# Minibinder substitutions at the interface with RsmD

The target is the bacterial 16S rRNA (guanine(966)-N(2))-methyltransferase RsmD.

Target sequence: MRIIAGEKRGFPLKAPRGSSTRPTLGRVRESLFSILAADVIGAHVLDLFAGSGALGLEALSRGAKECTFVEQARPALEALRANIAKLGYEDRCKVLPADAYRWLEFQKTSGWPRFTLVFSDPPYLRGDALRSLEAVSRHLPLELNSTVVIQSSTREELPDEVPRLRRYRVEKYGDTNIHFYVCWAVT

Starting minibinder: DEAERQRYRAEARELLAEFLRLAERLARRYGSYEPFFEPFRLADKVAELLADPESNYELVYRVLRLRYRFLRDVASGRASSYQEAIREYNRRR

This is the structural model for those sequences.
């Protein structure tokens, strides 16, 4: 797996040791970031199920300002930290060894900055795509026009709308759907 | 280097004007003027970045150019809705 474009184009990324987790294909990442376009430039990124950090690190390479990664699995955290160090992005990254849902629940009272680009690439077919969308909608401070990107199995259905968020695009890549939501209200 | 950077800024501003005209045609054709209409969202972001003296203007220009070409291809189709036009474009890739 490699960074596809931007400042760190071509740099290899380590995968989590012993992982059965499906890495996002390079072709899917290329298409995803083509759709995001200028939304990435200067973005305050949140990567909720970070894994090796492929999504958040690609965003940084393409001009995002900073990225917060949430991940709780030790092998994933090890790979993520190694990849951040390899790319020299330590000063623009925060790594939170935490459960995504518990971390999200505390954001109303935490004073964390508003995020403008949110990725959720959870395990498939366990209800986490919908659950994370709802948790972001309920708990996360967002700005108007912030983008929330949810990956799911094609066998999972997500709503067109939840509070503050409206889906404006769905792309299918094999057995993966990528759902793009925009924040149209901050209350 | 700074001269080249400012050339990209100027080219991006010109392209943004063309992009906005195209976005307005699509919005009129499909009846969408809301803030979350994708082309207007992008235009607003590009305008913000071009107003910021610290932005990477070459990166902004390249991203805008790619999106402009995409929208031109979408606009050349005869779909009944914006979503259908996107689906037709994606089928050809």
């Amino acid at each position: 797996m490699r960074i596809i474009a931007g400042e760190k184009r071509g740099f290899p990324l380590k995968a989590p040791r012993g992982s059965s987790t499906r890495p996002t294909l390079g072709r899917v990442r290329e298409s995803l970031f083509s759709i995001l376009a200028a939304d990435v430039i200067g973005a305050h990124v949140l990567d909720l199920f970070a894994g090796s950090g492929a999504l958040g690190l690609e965003a940084l390479s393409r001009g995002a300002k900073e990225c917060t990664f949430v991940e709780q699995a030790r092998p994933a955290l090890e790979a993520l930290r190694a990849n951040i160090a390899k790319l020299g992005y330590e000063d623009r990254c925060k790594v939170l060894p935490a459960d995504a849902y518990r971390w999200l629940e505390f954001q109303k009272t935490s004073g964390w900055p508003r995020f403008t680009l949110v990725f959720s690439d959870p395990p498939y077919l366990r209800g986490d795509a919908l659950r994370s969308l709802e948790a972001v909608s309920r708990h996360l401070p967002l700005e108007l026009n912030s983008t929330v990107v949810i990956q799911s199995s094609t066998r999972e259905e997500l709503p067109d709308e939840v509070p503050r968020l409206r889906r404006y695009r769905v792309e299918k890549y094999g057995d993966t759907n990528i759902h793009f939501y925009v924040c149209w209200a901050v209350t | 280097d700074e001269a080249e950077r400012q050339r990209y800024r100027a080219e991006a501003r010109e392209l943004l004007a063309e992009f906005l005209r195209l976005a307005e045609r699509l919005a009129r054709r499909y009846g969408s003027y809301e803030p979350f209409f994708e082309p207007f969202r992008l235009a607003d972001k590009v305008a913000e970045l071009l107003a910021d003296p610290e932005s990477n203007y070459e990166l902004v220009y390249r991203v805008l150019r790619l999106r402009y070409r995409f929208l031109r291809d979408v606009a050349s189709g005869r779909a009944s809705s914006y979503q259908e036009a996107i689906r037709e474009y994606n089928r050809r890739r």

All structures and effects on binding described here are predictions from computer-modelled interfaces, not measurements.

## Binder helices 2 and 4

The first design combines F36I, in a binder loop, with I86R, in helix 4, and is less likely to bind than the starting sequence, by the model. Neither sequence docks reliably, so contacts cannot explain the difference.

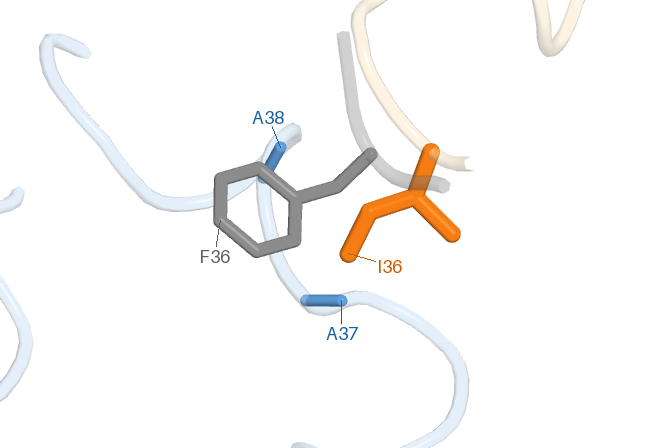
F36I near target A37 and A38, with the old binder overlaid on the new pose (old side chain gray, new orange, target residues blue). Dashes in these pictures mark polar contacts in a single prediction; a bond that most other predictions lack is treated as absent in the text.

R41L and K45Y in helix 2, with R67Q in helix 3 and Q83N in helix 4, also lower predicted affinity. Three positive charges are removed, but placement remains uncertain and the starting sequence is kept.

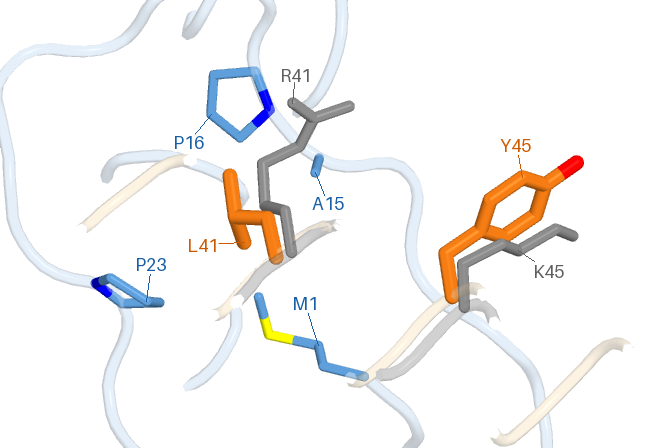
R41L and K45Y near target M1, A15, P16 and P23, with the old binder overlaid on the new pose.

D44S in helix 2 and Q83E in helix 4 are expected to enhance affinity greatly. The binder now adopts a defined pose, with its S44 grazing target N145 and its E83 resting against target R169. Glutamate suits a basic neighbour, and serine removes a negative charge from helix 2, but either could be responsible. Both are carried forward in the best design so far.

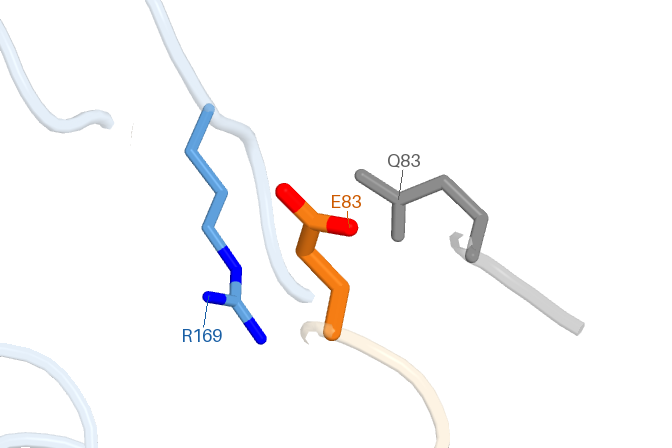
Q83E beside target R169, with the old binder overlaid on the new pose.

With E38P and R41E, predicted affinity is much lower, and the defined pose is lost. Binder E38 normally lies against target Y168 and forms a salt bridge with R169. Binder R41 pairs with target D39, hydrogen-bonds to N145, T147 and Y168, and contacts V182. Proline probably disturbs helix 2, while glutamate at 41 would face a like charge in target D39.

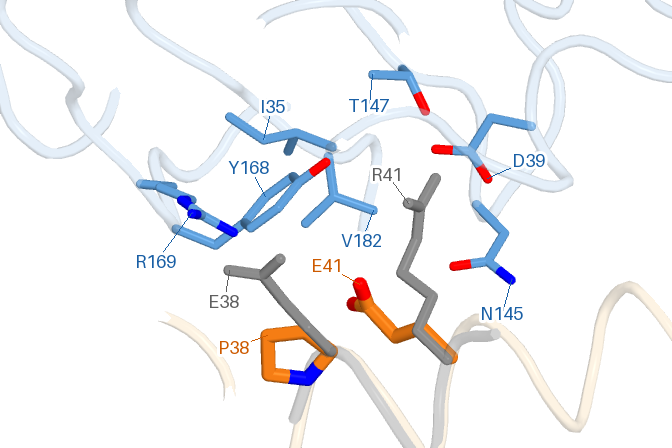
R41E and E38P overlaid on the earlier pose, with target D39, N145, T147, Y168 and R169 among the residues drawn.

## Helix 3 and the C-terminal helix

A design carrying Y30A in helix 1 and V63A, R67A and D73Q in helix 3 is more likely to bind, by the model. Binder positions 30 and 73 have no persistent target contact before or after. At 63, alanine keeps valine's contact with target A38 but gives up A37 and I41. R67A removes a contact with target A37 and a hydrogen bond to the S34 backbone, while binder R93 gains a hydrogen bond to S34. Smaller side chains may let the binder settle more favorably, though no single substitution can be credited. This becomes the best design so far and the reference for the designs that follow.

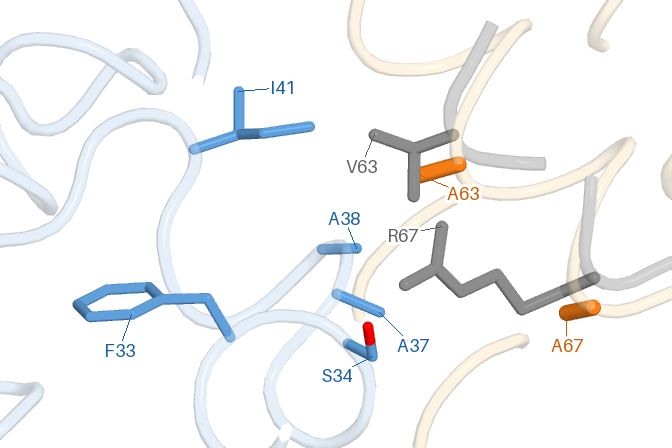
V63A and R67A with target F33, S34, A37, A38 and I41.

Pairing the loop substitution E54D with I86Q is expected to reduce affinity sharply. Position 54 stays clear of the target, and glutamine at 86 loses isoleucine's light contact with target I35 and R169. The pose shifts, and binder R93 no longer bonds to target S34. Isoleucine may help hold helix 4 in place.

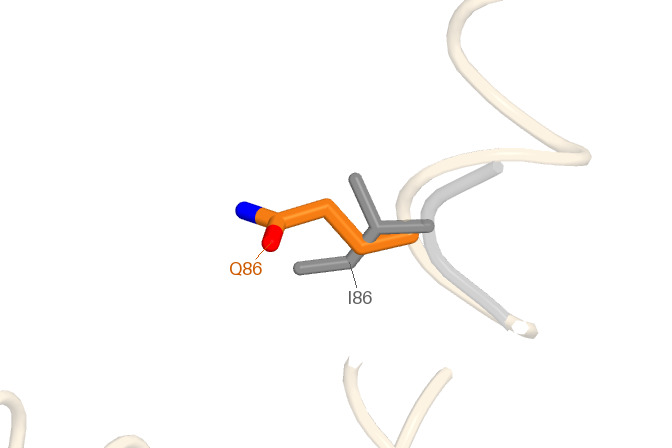
I86Q with the old binder overlaid on the new pose and no target residue close enough to draw.

## The surface around target Y168 and R169

E38V with E83D makes binding much less likely, by the model. Valine still meets target Y168 but cannot form glutamate's salt bridge to R169. Binder D83 does pair with R169, yet sits near the like charge of target E171. Binder R41 also loses some of its hold on target N145. The new salt bridge appears not to offset these costs.

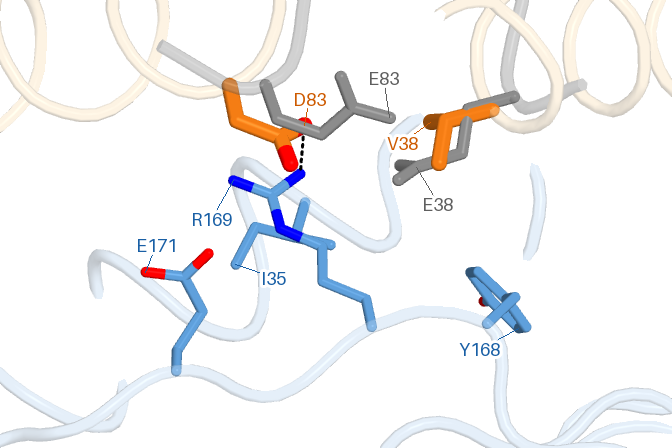
E38V and E83D with target I35, Y168, R169 and E171.

Predicted affinity is lower for F37Y and L49M, both in helix 2. Phenylalanine lies against target Y168 and V182, whereas tyrosine reaches only Y168, and binder R41 sits less snugly against target N145. Methionine preserves leucine's contact with target I41. The added hydroxyl may suit this nonpolar patch poorly, although its effect is not isolated.

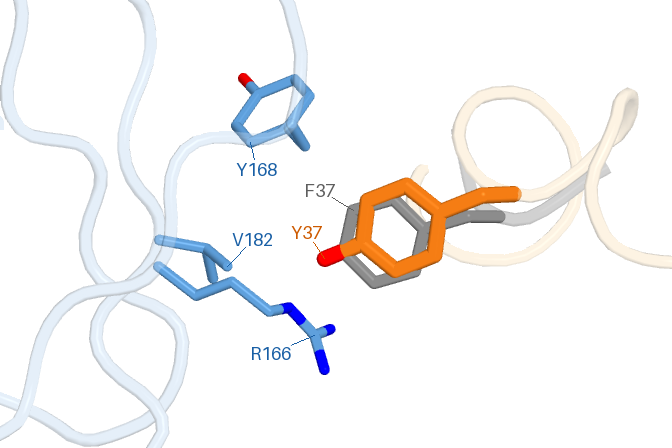
F37Y with target R166, Y168 and V182.

P35R with E83Q leaves predicted affinity essentially unchanged, and neither is retained. Binder loop position 35 makes no lasting target contact, and glutamine rests against target R169 as glutamate does. A negative charge at 83 therefore seems dispensable here, which hints that D44S matters more in the earlier gain.

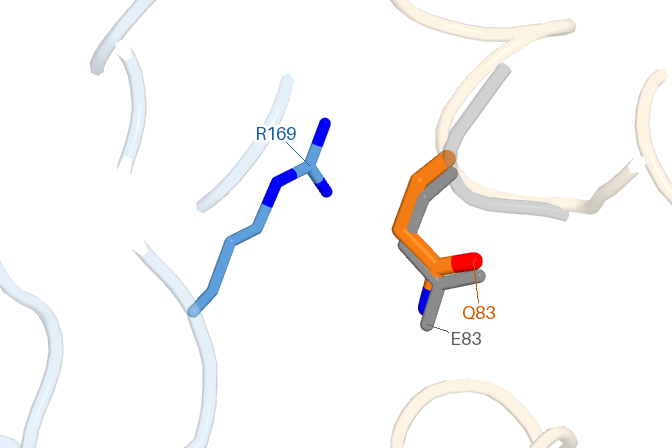
E83Q beside target R169.

Four substitutions in helix 2, F37G, E38D, R41Y and L42Q, give much lower predicted affinity. Glycine loses target Y168 and V182 and only brushes R169, while the shorter acid at 38 disengages. Binder Y41 hydrogen-bonds to target D39, T147 and the N145 backbone but cannot supply a salt bridge. Binder Q42 trades nonpolar contact with target A38 for hydrogen bonds to the L36 and A38 backbone. Binder I86 and N90 gain contacts with target I35 and S31, respectively, but R93 loses its bond to S34. The new polar contacts apparently cannot replace the aromatic contact and charge pairs.

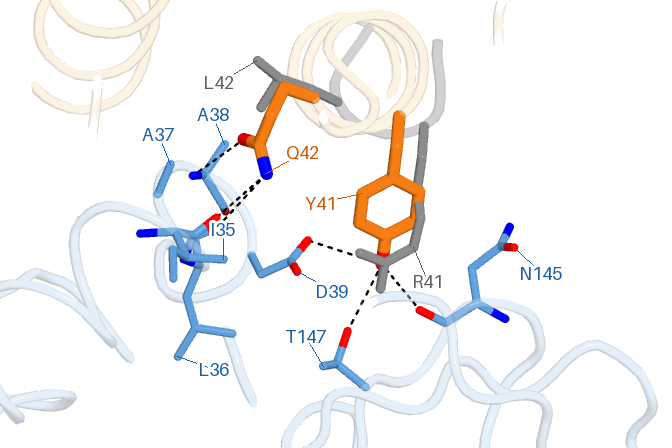
R41Y and L42Q with target L36, A38, D39, N145 and T147 among the residues drawn.

## The binder's C-terminus and helix 2

Introducing I86Y and R93F is expected to reduce affinity greatly. Tyrosine lies against target S34 and I35, and binder N90 gains a hydrogen bond to target S31. However, the terminal phenylalanine only skims target R27, giving up arginine's salt bridge to E30 and hydrogen bond to S34. Those polar interactions seem to outweigh arginine's proximity to the like-charged target R62.

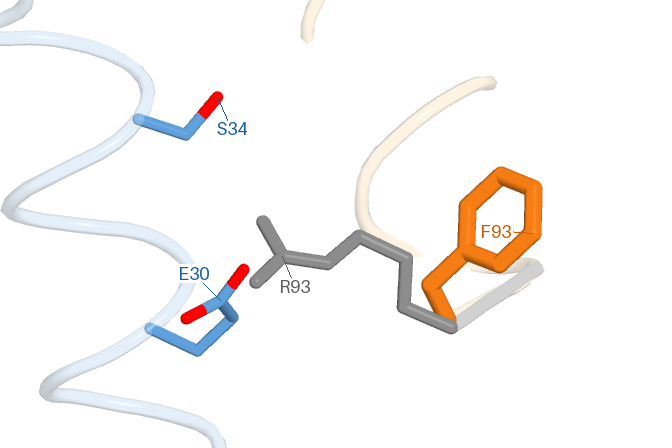
R93F with target E30 and S34.

The design with E38K and N90V is far less likely to bind, by the model. Lysine contacts target I35 and Y168 but has the wrong charge to pair with R169. Valine stays against target S31 without asparagine's hydrogen bond to S34. Although binder I86 moves against target I35, binder R41 loses hydrogen bonds to N145 and Y168 and its contact with V182. As with E38V, replacing the glutamate accompanies a loosening of the neighbouring arginine.

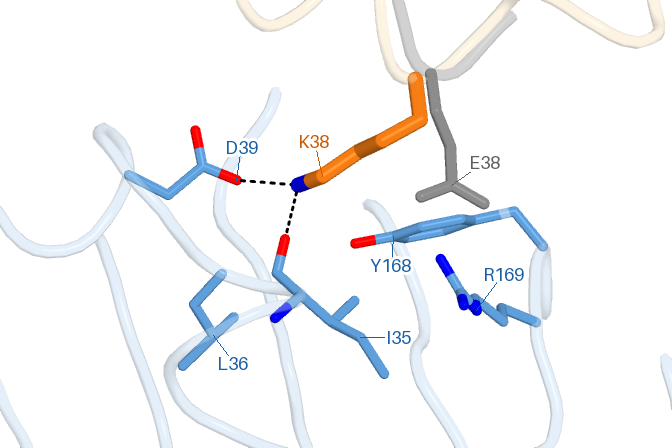
E38K with target I35, L36, D39, Y168 and R169.

F37V together with R41P lowers predicted affinity steeply and leaves no dependable pose. Valine is probably too short to span target Y168 and V182. Proline can reproduce none of arginine's polar interactions around target D39 and is liable to distort the helix.

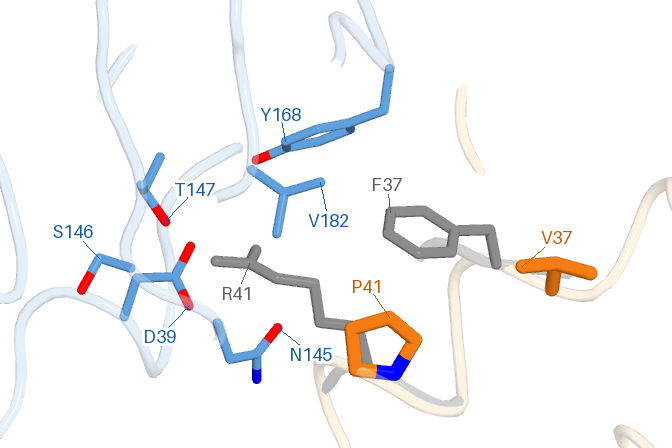
R41P and F37V overlaid on the earlier pose, with target D39, N145, S146, T147, Y168 and V182.

L49I and R93Y are expected to reduce affinity. Isoleucine maintains the contact with target I41, but tyrosine merely grazes target E30 and makes no bond to S34. As with phenylalanine, the loss of the terminal arginine's polar interactions is a plausible cause.

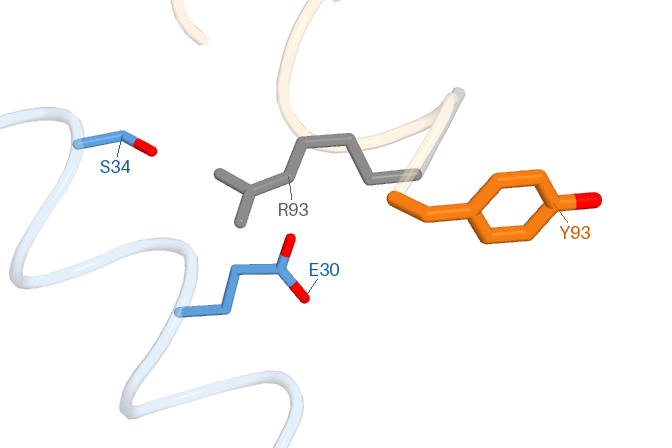
R93Y with target E30 and S34.

## The centre and rim of the interface

By the model, R41E, E83R, I86Y and N90E together make binding much less likely, and the binder no longer settles in a defined position. In the previous arrangement, binder E41 would face target D39 and binder R83 would face target R169, both like-charge pairings. The light contacts of binder I86 and the bond from N90 to target S34 are also at stake, so the causes cannot be separated.

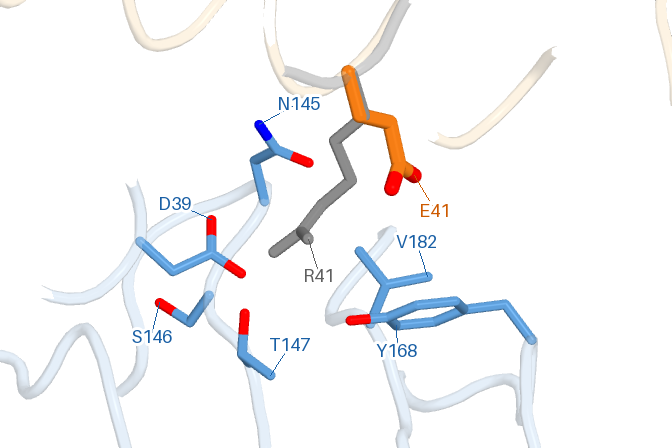
R41E overlaid on the earlier pose, with target D39, N145, S146, T147, Y168 and V182.

Predicted affinity is also far lower with F37A, E38P, L49M and E54D, and docking is again unreliable. The first two remove the side chains that engage target Y168, V182 and R169, and put proline into helix 2. They are likelier causes than the conservative changes at 49, beside target I41, and at the noncontacting position 54.

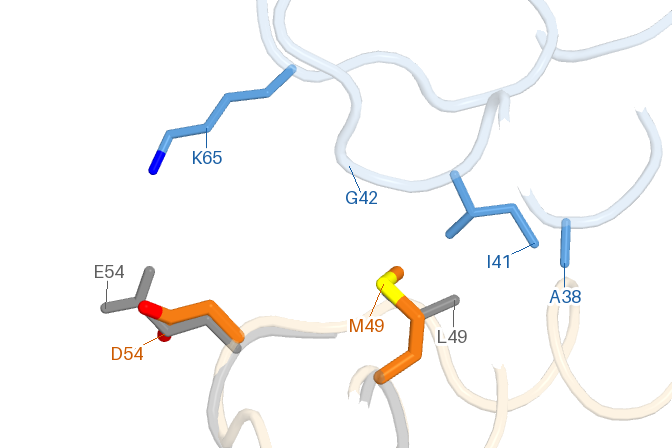
L49M and E54D overlaid on the earlier pose, with target A38, I41, G42 and K65.

E48Q in helix 2 and A67G in helix 3 have no appreciable effect on predicted affinity and are not adopted. Neither position contacts the target consistently, before or after. Binder L42 loses its contact with target A38 at no evident cost.

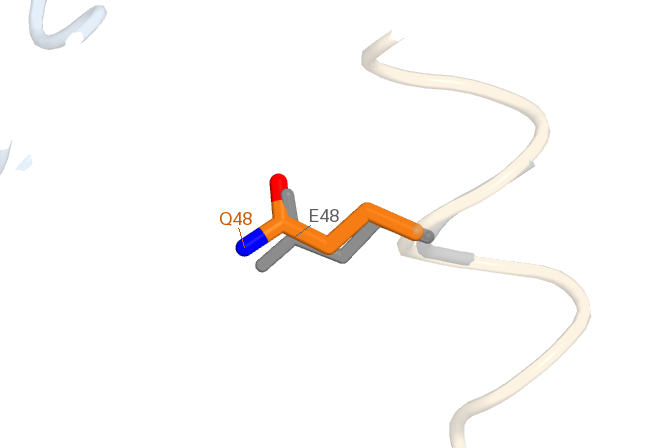
E48Q, with no target residue close enough to draw.

## The complete interface

The best design overall carries Y30A, D44S, V63A, R67A, D73Q and Q83E. It has a confidently modelled interface and much higher predicted affinity than the starting sequence.

Final minibinder: DEAERQRYRAEARELLAEFLRLAERLARRAGSYEPFFEPFRLASKVAELLADPESNYELVYRALRLAYRFLRQVASGRASSYEEAIREYNRRR

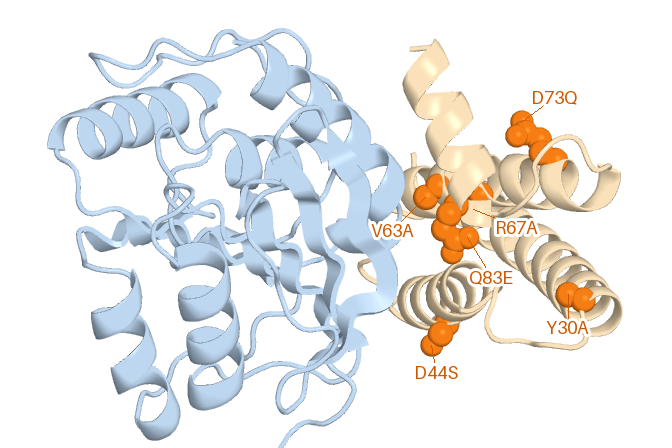
The final complex, with the target pale blue, the binder pale orange and side chains that differ from the start as orange spheres.

The predictions favor an intact helix 2 with three cooperating side chains: phenylalanine at 37 against target Y168 and V182, glutamate at 38 paired with R169, and arginine at 41 engaging D39, N145, T147 and Y168. Beside these, binder L49, L59 and V60 cover target I41, while L42, K45 and A63 meet target A38. The favored design also has small residues at 44, 63 and 67.

Toward the C-terminus, the predictions favor isoleucine at 86, asparagine at 90 to bond with target S34, and arginine at 93 to reach E30 and S34. Binder R87 adds an untested salt bridge to target E171. Position 83 appears to accept glutamate or glutamine, and positions 35 and 48 seem tolerant.

The predictions disfavor proline at 38 or 41, charge reversals facing target D39 or R169, smaller side chains at 37, and aromatic replacements for the terminal arginine. Because every design changes several residues at once, these preferences are inferences from the combined pattern.